The target is steroid delta-isomerase from Actinomycetes.

Target sequence: MTVTREQVLAVVQSYCDLLTSGTAAQIADLYADDATVEDPLGADVLKGREAIQGFYATIEPLDRHGELKLVRATNNEAAFNFELTIKHANGGMVIAPIDVMTFDDNGKITSMRAFWTQDDIKQL

Starting nanobody, numbered sequentially along its chain: EVQLVESGGGLVQPGRSLTLSCAASGFTISDSVMGWYRQAPGKQRELVAAIFFDATSYADSVKGRFTISRDNAKNSIYLQMNSLRPEDTALYYCAALLLSDLTLYWGQGTQVTVSS

Co-folded model of the target and the binder:
Amino acid sequence: MTVTREQVLAVVQSYCDLLTSGTAAQIADLYADDATVEDPLGADVLKGREAIQGFYATIEPLDRHGELKLVRATNNEAAFNFELTIKHANGGMVIAPIDVMTFDDNGKITSMRAFWTQDDIKQL
Amino acid sequence: EVQLVESGGGLVQPGRSLTLSCAASGFTISDSVMGWYRQAPGKQRELVAAIFFDATSYADSVKGRFTISRDNAKNSIYLQMNSLRPEDTALYYCAALLLSDLTLYWGQGTQVTVSS
Repeated sequence: MTVTREQVLAVVQSYCDLLTSGTAAQIADLYADDATVEDPLGADVLKGREAIQGFYATIEPLDRHGELKLVRATNNEAAFNFELTIKHANGGMVIAPIDVMTFDDNGKITSMRAFWTQDDIKQL
Repeated sequence: EVQLVESGGGLVQPGRSLTLSCAASGFTISDSVMGWYRQAPGKQRELVAAIFFDATSYADSVKGRFTISRDNAKNSIYLQMNSLRPEDTALYYCAALLLSDLTLYWGQGTQVTVSS
């Protein structure tokens, strides 16, 4: 079974939607069991469901909104830019990473690498 | 500058309770996502609990047993751990995600050992 470009695009959109209102478990469900996350590039590589779900759990308490801005995909890889807006009592911020994801034949994310530094954060 | 100092770890029997503390300095915890992580031998580090203002999040494995709290006046967070199980044995780290720059800071960890 071979993942299609349309399936990859749907997963990318789902990822961004879940950044708005999803639980860490829902986000982790997009990943293969032994997937990796490097976010940002240069950070320790997270491997497997427990580590990945724990990573996304840090944003669960935040007032957040994710918006996909641009995506390019093949049948089994995607690169995309999105904005994550975080609001809080003292203001807010927008971070705009570029993510690169690879996918298995079932459409699960097998790796994610996020490109950003502090220069890609705008304070509101 | 930024420092996180955990305390309160120890050896306890299953079913007992323990309270961890984390004192922060060099920043104000009210401006940060604060959290507790743990790492058991042979496993990757996992989030246990996080707090930001009044919002909290917990790992499924600890829901109903662990409670994160904060005291802004003491610039500290706490983890109340009830009904401890051997699988809770781990090195527990305090963590802070500073929203000014999305930098994640770690403490040195405090060991919790639950022996049956």

Every structure and effect on binding described here is a computed estimate, presumably reasonable but never measured.

## Step 1: Phe53 and Leu102

Two binder mutations come together: Phe53 to Tyr in CDR2 and Leu102 to Lys in CDR3. Phe53 rests against the target's Ala89, while Leu102 lies among its Met93, Ile95, Trp116 and Ile121. Predicted affinity is far lower, and the starting sequence remains the working design. The variant cannot be placed reliably on the target. A charge entering a hydrophobic patch is the likeliest cause, although the tyrosine may contribute.

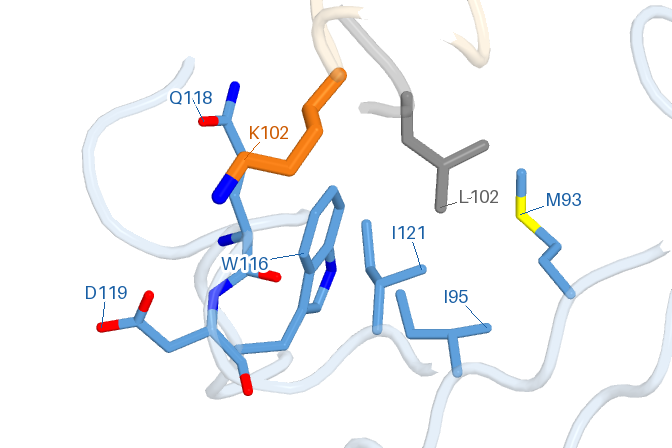
Leu102 to Lys is overlaid on the working design's pose near target Met93, Ile95, Trp116 and Ile121, with the old side chain gray, the new one orange and target residues blue. Each close-up shows one of several predicted models, with close polar atoms joined by dashes; the text goes by what most predictions agree on, which may be fewer bonds.

## Step 2: Ser57 and Leu102

Ser57 to Thr alters a CDR2 residue that hydrogen bonds to target Glu60, and Leu102 to Asn alters the contact with the hydrophobic patch. The pair is predicted to weaken binding greatly and is dropped. No dependable binding geometry emerges. Since threonine keeps the hydroxyl group, suspicion falls on asparagine, whose polar amide is a poor partner for nonpolar side chains.

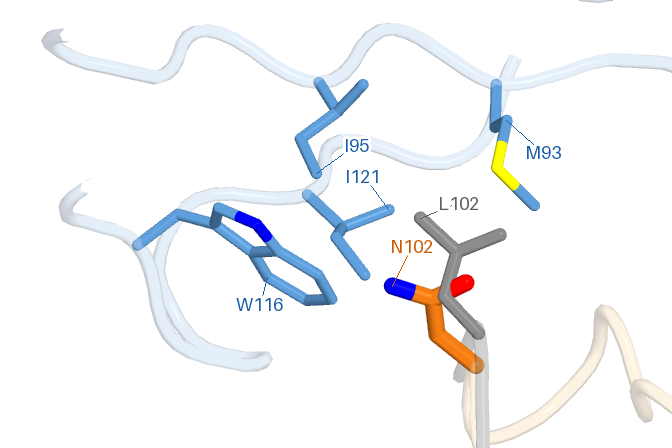
Leu102 to Asn is laid onto the working design's pose beside target Met93, Ile95, Trp116 and Ile121.

## Step 3: Thr56

The mutation Thr56 to Leu changes a CDR2 residue that only grazes target Pro61. Predicted affinity is about the same, so threonine stays. The leucine finds no lasting contact; elsewhere, binder Phe53 reaches target His88 and binder Leu47 leaves target Gly54. Position 56 appears too peripheral for extra hydrophobic surface to help.

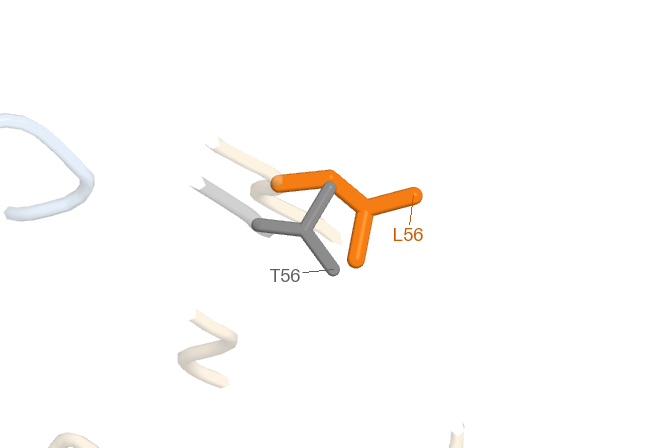
Thr56 to Leu is shown with no target residue near enough to draw.

## Step 4: Leu99

In CDR3, Leu99 to Ala shortens a side chain that lies against the target's His88 and Met93. The variant is a poorer predicted binder and is not kept. Its contacts are uncertain, but a lone methyl group probably cannot fill enough of the space beside these residues.

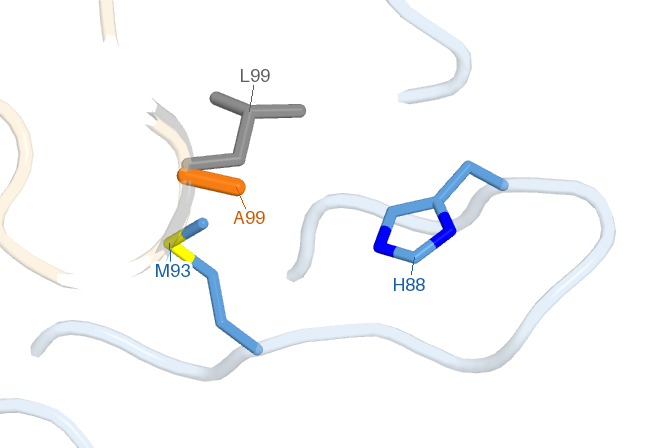
Leu99 to Ala appears beside target His88 and Met93.

## Step 5: Ser100

Ser100 to Asn replaces a CDR3 residue whose backbone hydrogen bonds to target Gln123. The modelled interface neither improves nor deteriorates appreciably, and the working design stands. Asparagine merely brushes target Met93, Ile121 and Gln123. Binder Tyr37 gains a hydrogen bond to the backbone of target Gly54, and binder Phe53 meets target His88 as binder Leu99 leaves it. Such gains and losses may simply cancel.

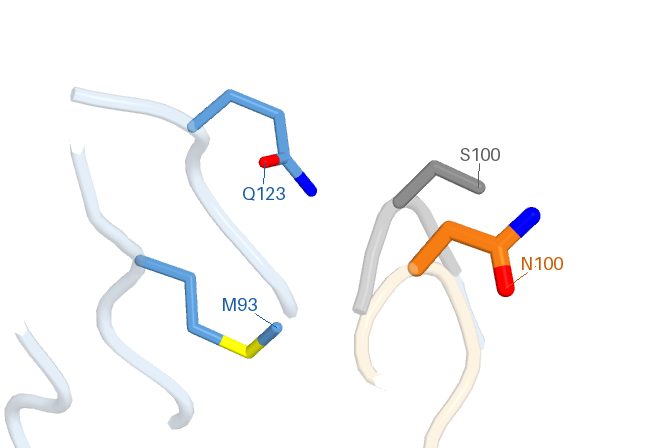
Ser100 to Asn is drawn with target Met93 and Gln123.

## Step 6: Ala55

Ala55 to Val enlarges a CDR2 side chain in contact with target Pro61. Predicted binding is essentially unchanged, and the mutation is left behind. Valine touches the same proline, while contacts shift elsewhere: binder Leu104 meets target Thr58, for example, and binder Leu47 loses target Gly54. A little more nonpolar bulk seems tolerated here without being useful.

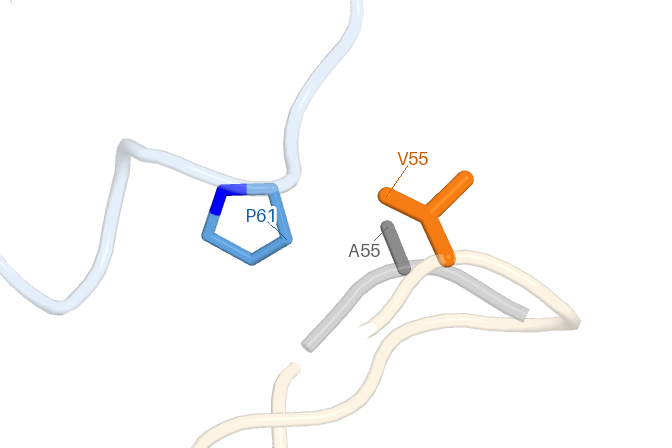
Ala55 to Val is shown next to target Pro61.

## Step 7: Ile29 and Leu102

Ile29 to Val, at a CDR1 position with no persistent target contact, accompanies Leu102 to Gly, which removes the side chain from the patch around target Trp116. The modelled interface deteriorates severely, and neither is retained. The variant has no trustworthy placement. Glycine would leave the patch uncovered and loosen CDR3, a plausible explanation, though an effect of Val29 within the nanobody cannot be excluded.

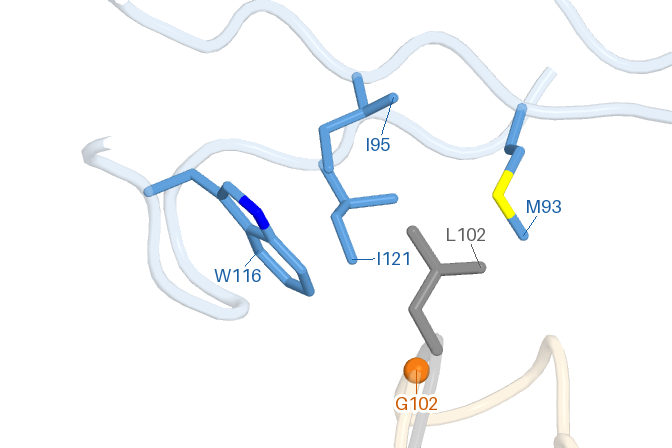
Leu102 to Gly is superimposed on the working design's pose among target Met93, Ile95, Trp116 and Ile121.

## Step 8: Leu99 and Leu102

Leu99 to Ala is now combined with Leu102 to Asn. Between them, these leucines cover the target's His88, Met93, Ile95, Trp116 and Ile121. The result is a far poorer predicted binder, with no reliable orientation, and it is discarded. The loss exceeds that from Ala99 alone, which supports the inference that a polar residue at 102 carries its own cost.

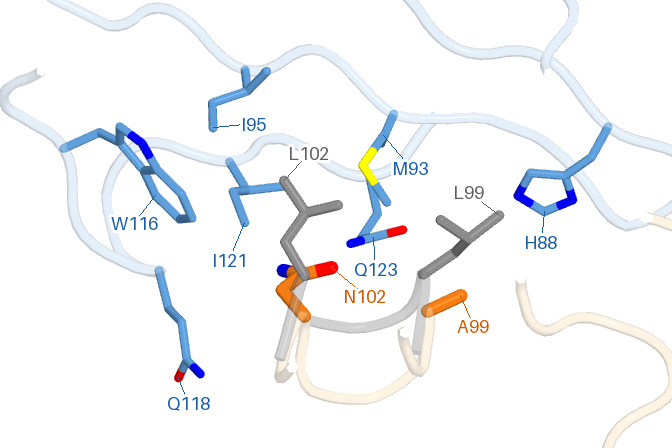
Leu99 to Ala and Leu102 to Asn are overlaid on the working design's pose, with target residues including His88, Met93 and Trp116.

## Step 9: Val33 and Thr56

Two aromatic groups enter through Val33 to Trp in CDR1 and Thr56 to Phe in CDR2. Val33 sits against target Leu62, whereas Thr56 scarcely reaches target Pro61. Predicted affinity is lower, so the working design is unchanged. The new contacts cannot be assigned with confidence. Because position 56 has already accepted a larger residue, crowding by tryptophan is the more likely cause, but the two effects are not separated.

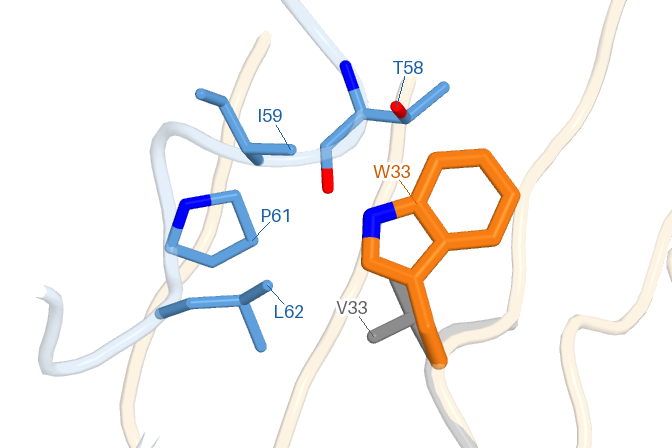
Val33 to Trp is laid onto the working design's pose near target Thr58, Ile59, Pro61 and Leu62.

## Step 10: Leu99 and Ser100

Leu99 to Glu and Ser100 to Gly change adjacent CDR3 residues, the first touching target His88 and Met93, the second bonding through its backbone to target Gln123. Together they are predicted to weaken binding sharply and are set aside. The geometry of the complex is uncertain. Glutamate would have to shed water to occupy the leucine's place, and glycine may add unwanted flexibility.

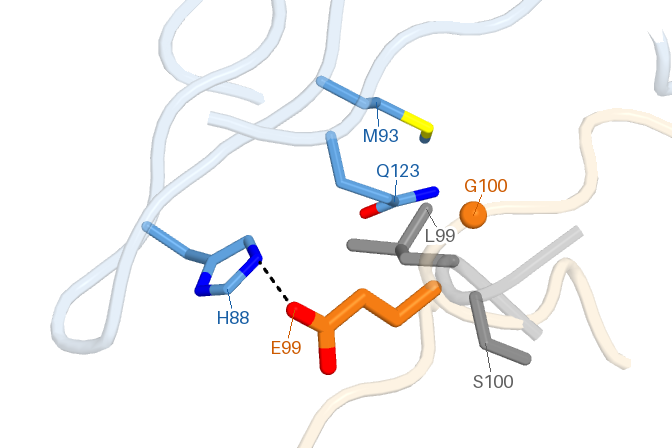
Leu99 to Glu and Ser100 to Gly appear with target His88, Met93 and Gln123.

## Step 11: Val33

Val33 to Met, made alone, lengthens the CDR1 side chain that meets target Leu62. The modelled interface deteriorates, and valine stays. No convincing arrangement is found for the variant. Both residues are hydrophobic, so shape seems to matter: a compact, branched side chain may fit where a long, flexible one does not.

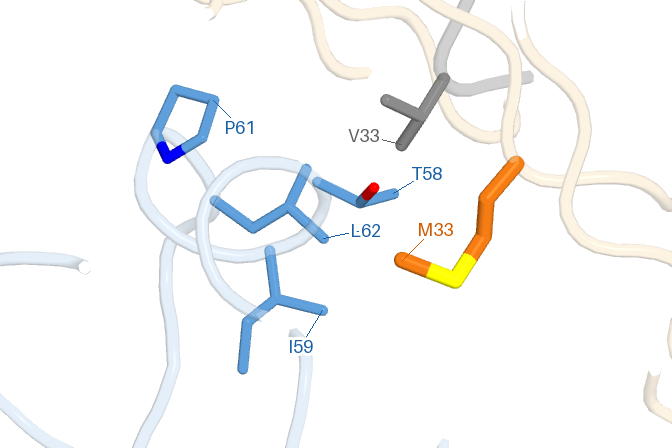
Val33 to Met is drawn beside target Thr58, Ile59, Pro61 and Leu62.

## Step 12: Val33 and Leu102

Val33 to Ile adds one carbon beside target Leu62, while Leu102 to Gly again vacates the patch around target Met93 and Trp116. Predicted affinity is much lower, and the pair is rejected. Its mode of binding is unresolved. Every variant lacking Leu102 has fared similarly, so glycine could account for the result, and little can be concluded about isoleucine at 33.

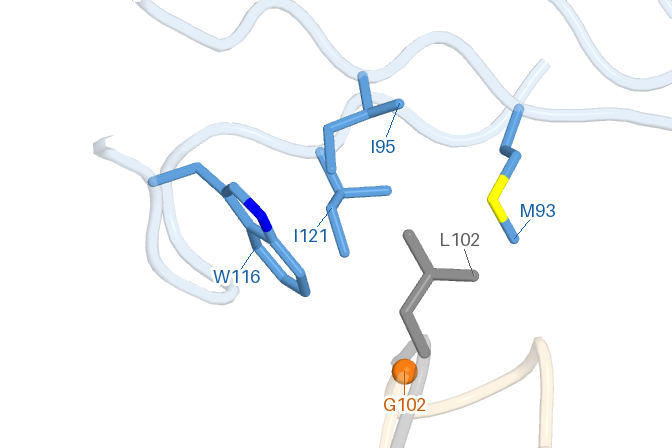
Leu102 to Gly is placed on the working design's pose with target Met93, Ile95, Trp116 and Ile121.

## Step 13: Ser100

Ser100 to Glu puts a negative charge on the CDR3 residue that bonds to target Gln123. The variant is a comparable predicted binder, and serine is retained. The hydrogen bond survives, presumably because it comes from the main chain. Elsewhere, binder Tyr37 gains a bond to the backbone of target Gly54, while binder Gln44 and Leu47 lose touch with target Lys47 and Gly54, respectively.

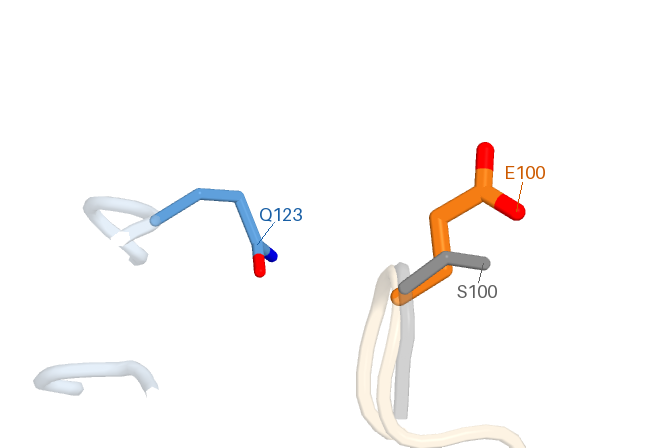
Ser100 to Glu is shown beside target Gln123.

## Step 14: Phe53 and Ala55

Phe53 to Glu and Ala55 to Arg introduce charges into CDR2, where the old side chains touch target Ala89 and Pro61, respectively. The pair is predicted to strengthen binding, and this variant becomes the working design. Glu53 hydrogen bonds to the backbone of Ala89, and Arg55 both lies against Pro61 and bonds to its backbone. In the binder's framework, Lys43 gains a salt bridge with target Glu50. Long polar side chains may suit these target loops by reaching available main-chain groups, but neither mutation can be credited alone.

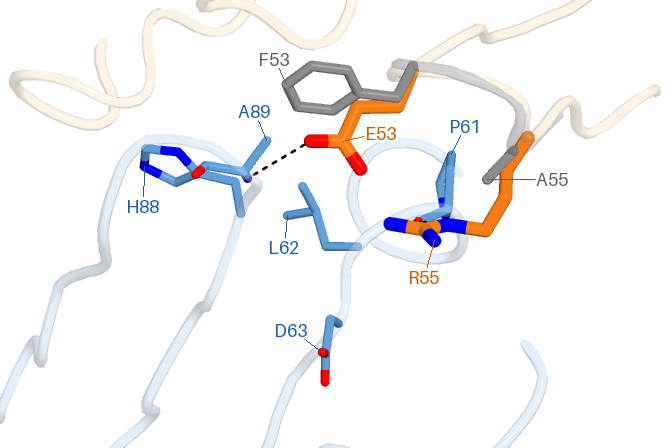
Phe53 to Glu and Ala55 to Arg appear with target Pro61, Leu62, Asp63, His88 and Ala89.

## Step 15: Leu99

Leu99 to Val trims a CDR3 side chain that now contacts target Leu62 and His88. Predicted affinity is higher, and valine joins the working design. It keeps the His88 contact, while binder Ser57 settles against target Pro61 and binder Asp60 hydrogen bonds to target Gln53. The binder's Lys43 salt bridge and Glu53 hydrogen bond are among the contacts lost. These exchanges do not clearly explain the gain; perhaps valine lets the nanobody seat better while retaining nonpolar bulk that alanine lacks.

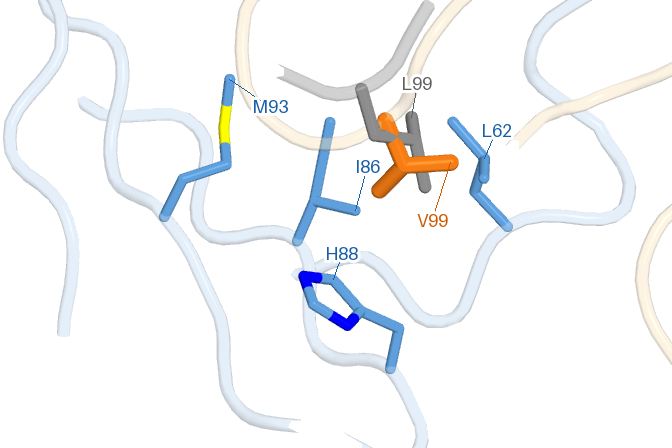
Leu99 to Val is drawn among target Leu62, Ile86, His88 and Met93.

## Step 16: Ser100 and Thr103

Ser100 to Trp and Thr103 to Val make CDR3 more hydrophobic. Ser100 holds its backbone bond to target Gln123, and Thr103 now only skims target Gln118. This is a poorer predicted binder than the working design and is not adopted. Tryptophan preserves the bond and spreads over target His88, Asn90 and Gly91, while Val103 remains marginal. However, binder Ser57 loses its packing against target Glu60 and Pro61, and binder Asp60 its bond to target Gln53. The local gain may come at the expense of fit elsewhere.

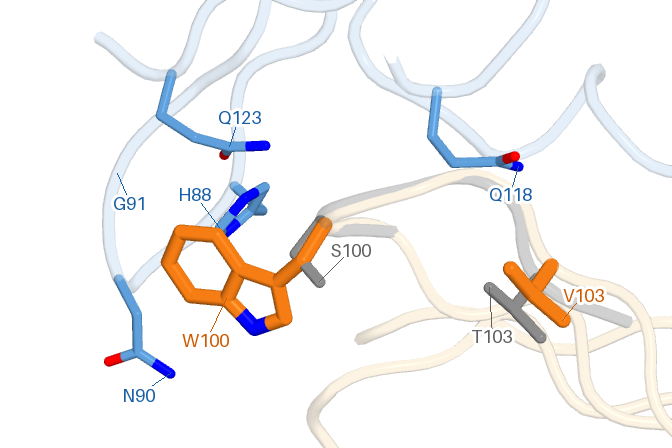
Ser100 to Trp and Thr103 to Val are shown with target His88, Asn90, Gly91, Gln118 and Gln123.

## Step 17: Val33 and Val99

Val33 to His and Val99 to Tyr substitute rings for the valines that touch target Leu62 and His88, respectively. The modelled interface deteriorates greatly, so both valines remain. The variant cannot be positioned with any assurance. Each replacement is larger and more polar than valine, and either could disturb a close nonpolar fit.

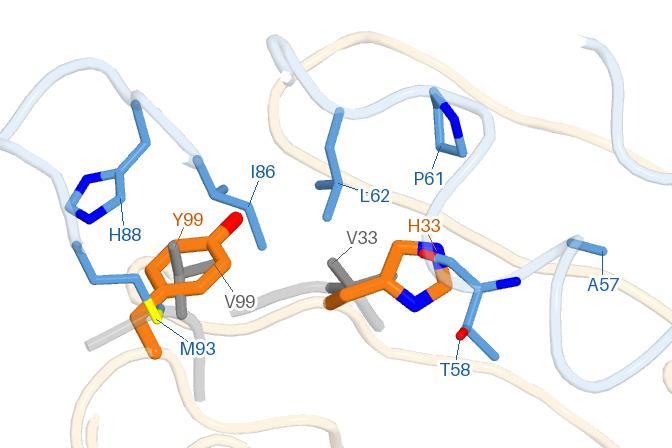
Val33 to His and Val99 to Tyr appear near target residues including Thr58, Leu62, His88 and Met93.

## Step 18: Val99

Val99 to Gln places an amide at the CDR3 position that contacts target His88. Predicted affinity is far lower, and the mutation is not carried forward. Although no dependable contacts can be read, this single change ties the loss to position 99. Glutamine is close in size to the tolerated leucine, so polarity is the likelier problem.

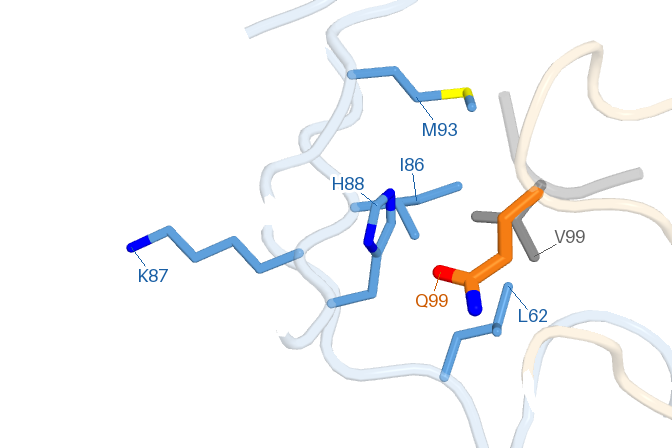
Val99 to Gln is drawn with target Leu62, Ile86, Lys87, His88 and Met93.

## The final design and what the target favors

The best design is that of step 15, carrying Phe53 to Glu, Ala55 to Arg and Leu99 to Val. It is a far better predicted binder than the start, although its interface is modelled with only moderate confidence.

Final sequence: EVQLVESGGGLVQPGRSLTLSCAASGFTISDSVMGWYRQAPGKQRELVAAIFEDRTSYADSVKGRFTISRDNAKNSIYLQMNSLRPEDTALYYCAALLVSDLTLYWGQGTQVTVSS

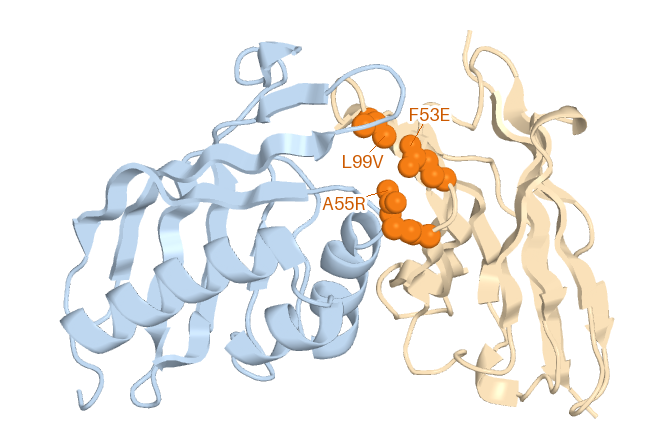
The whole final complex shows the target in pale blue and the binder in pale orange, with side chains that differ from the start as orange spheres.

The predictions favor aliphatic side chains of well-matched size at the center of the interface: binder Val33 against target Leu62, Val99 against target His88, and Leu102 against target Met93 and Trp116. The case for Leu102 is consistent, though it rests on paired mutations. Binder Phe52, never varied, also covers target Pro61, Leu62 and His88.

Around this center, the predictions favor long, charged side chains in CDR2, with Glu53 and Arg55 taken as a pair. Hydrogen bonds link binder Tyr37, Ser57 and Asp60 to target Thr58, Glu60 and Gln53, respectively, and the CDR3 backbone to target Gln118 and Gln123. Binder positions 56 and 100 accept some substitutions without predicted benefit.

The changes to avoid, on these predictions, are polar residues or glycine at 102, polar residues or alanine at 99, and long or bulky side chains at 33. Added hydrophobic bulk at the rim brings no predicted gain in the variants tried; the modelled preference is for a close nonpolar fit at the center, surrounded by polar contacts.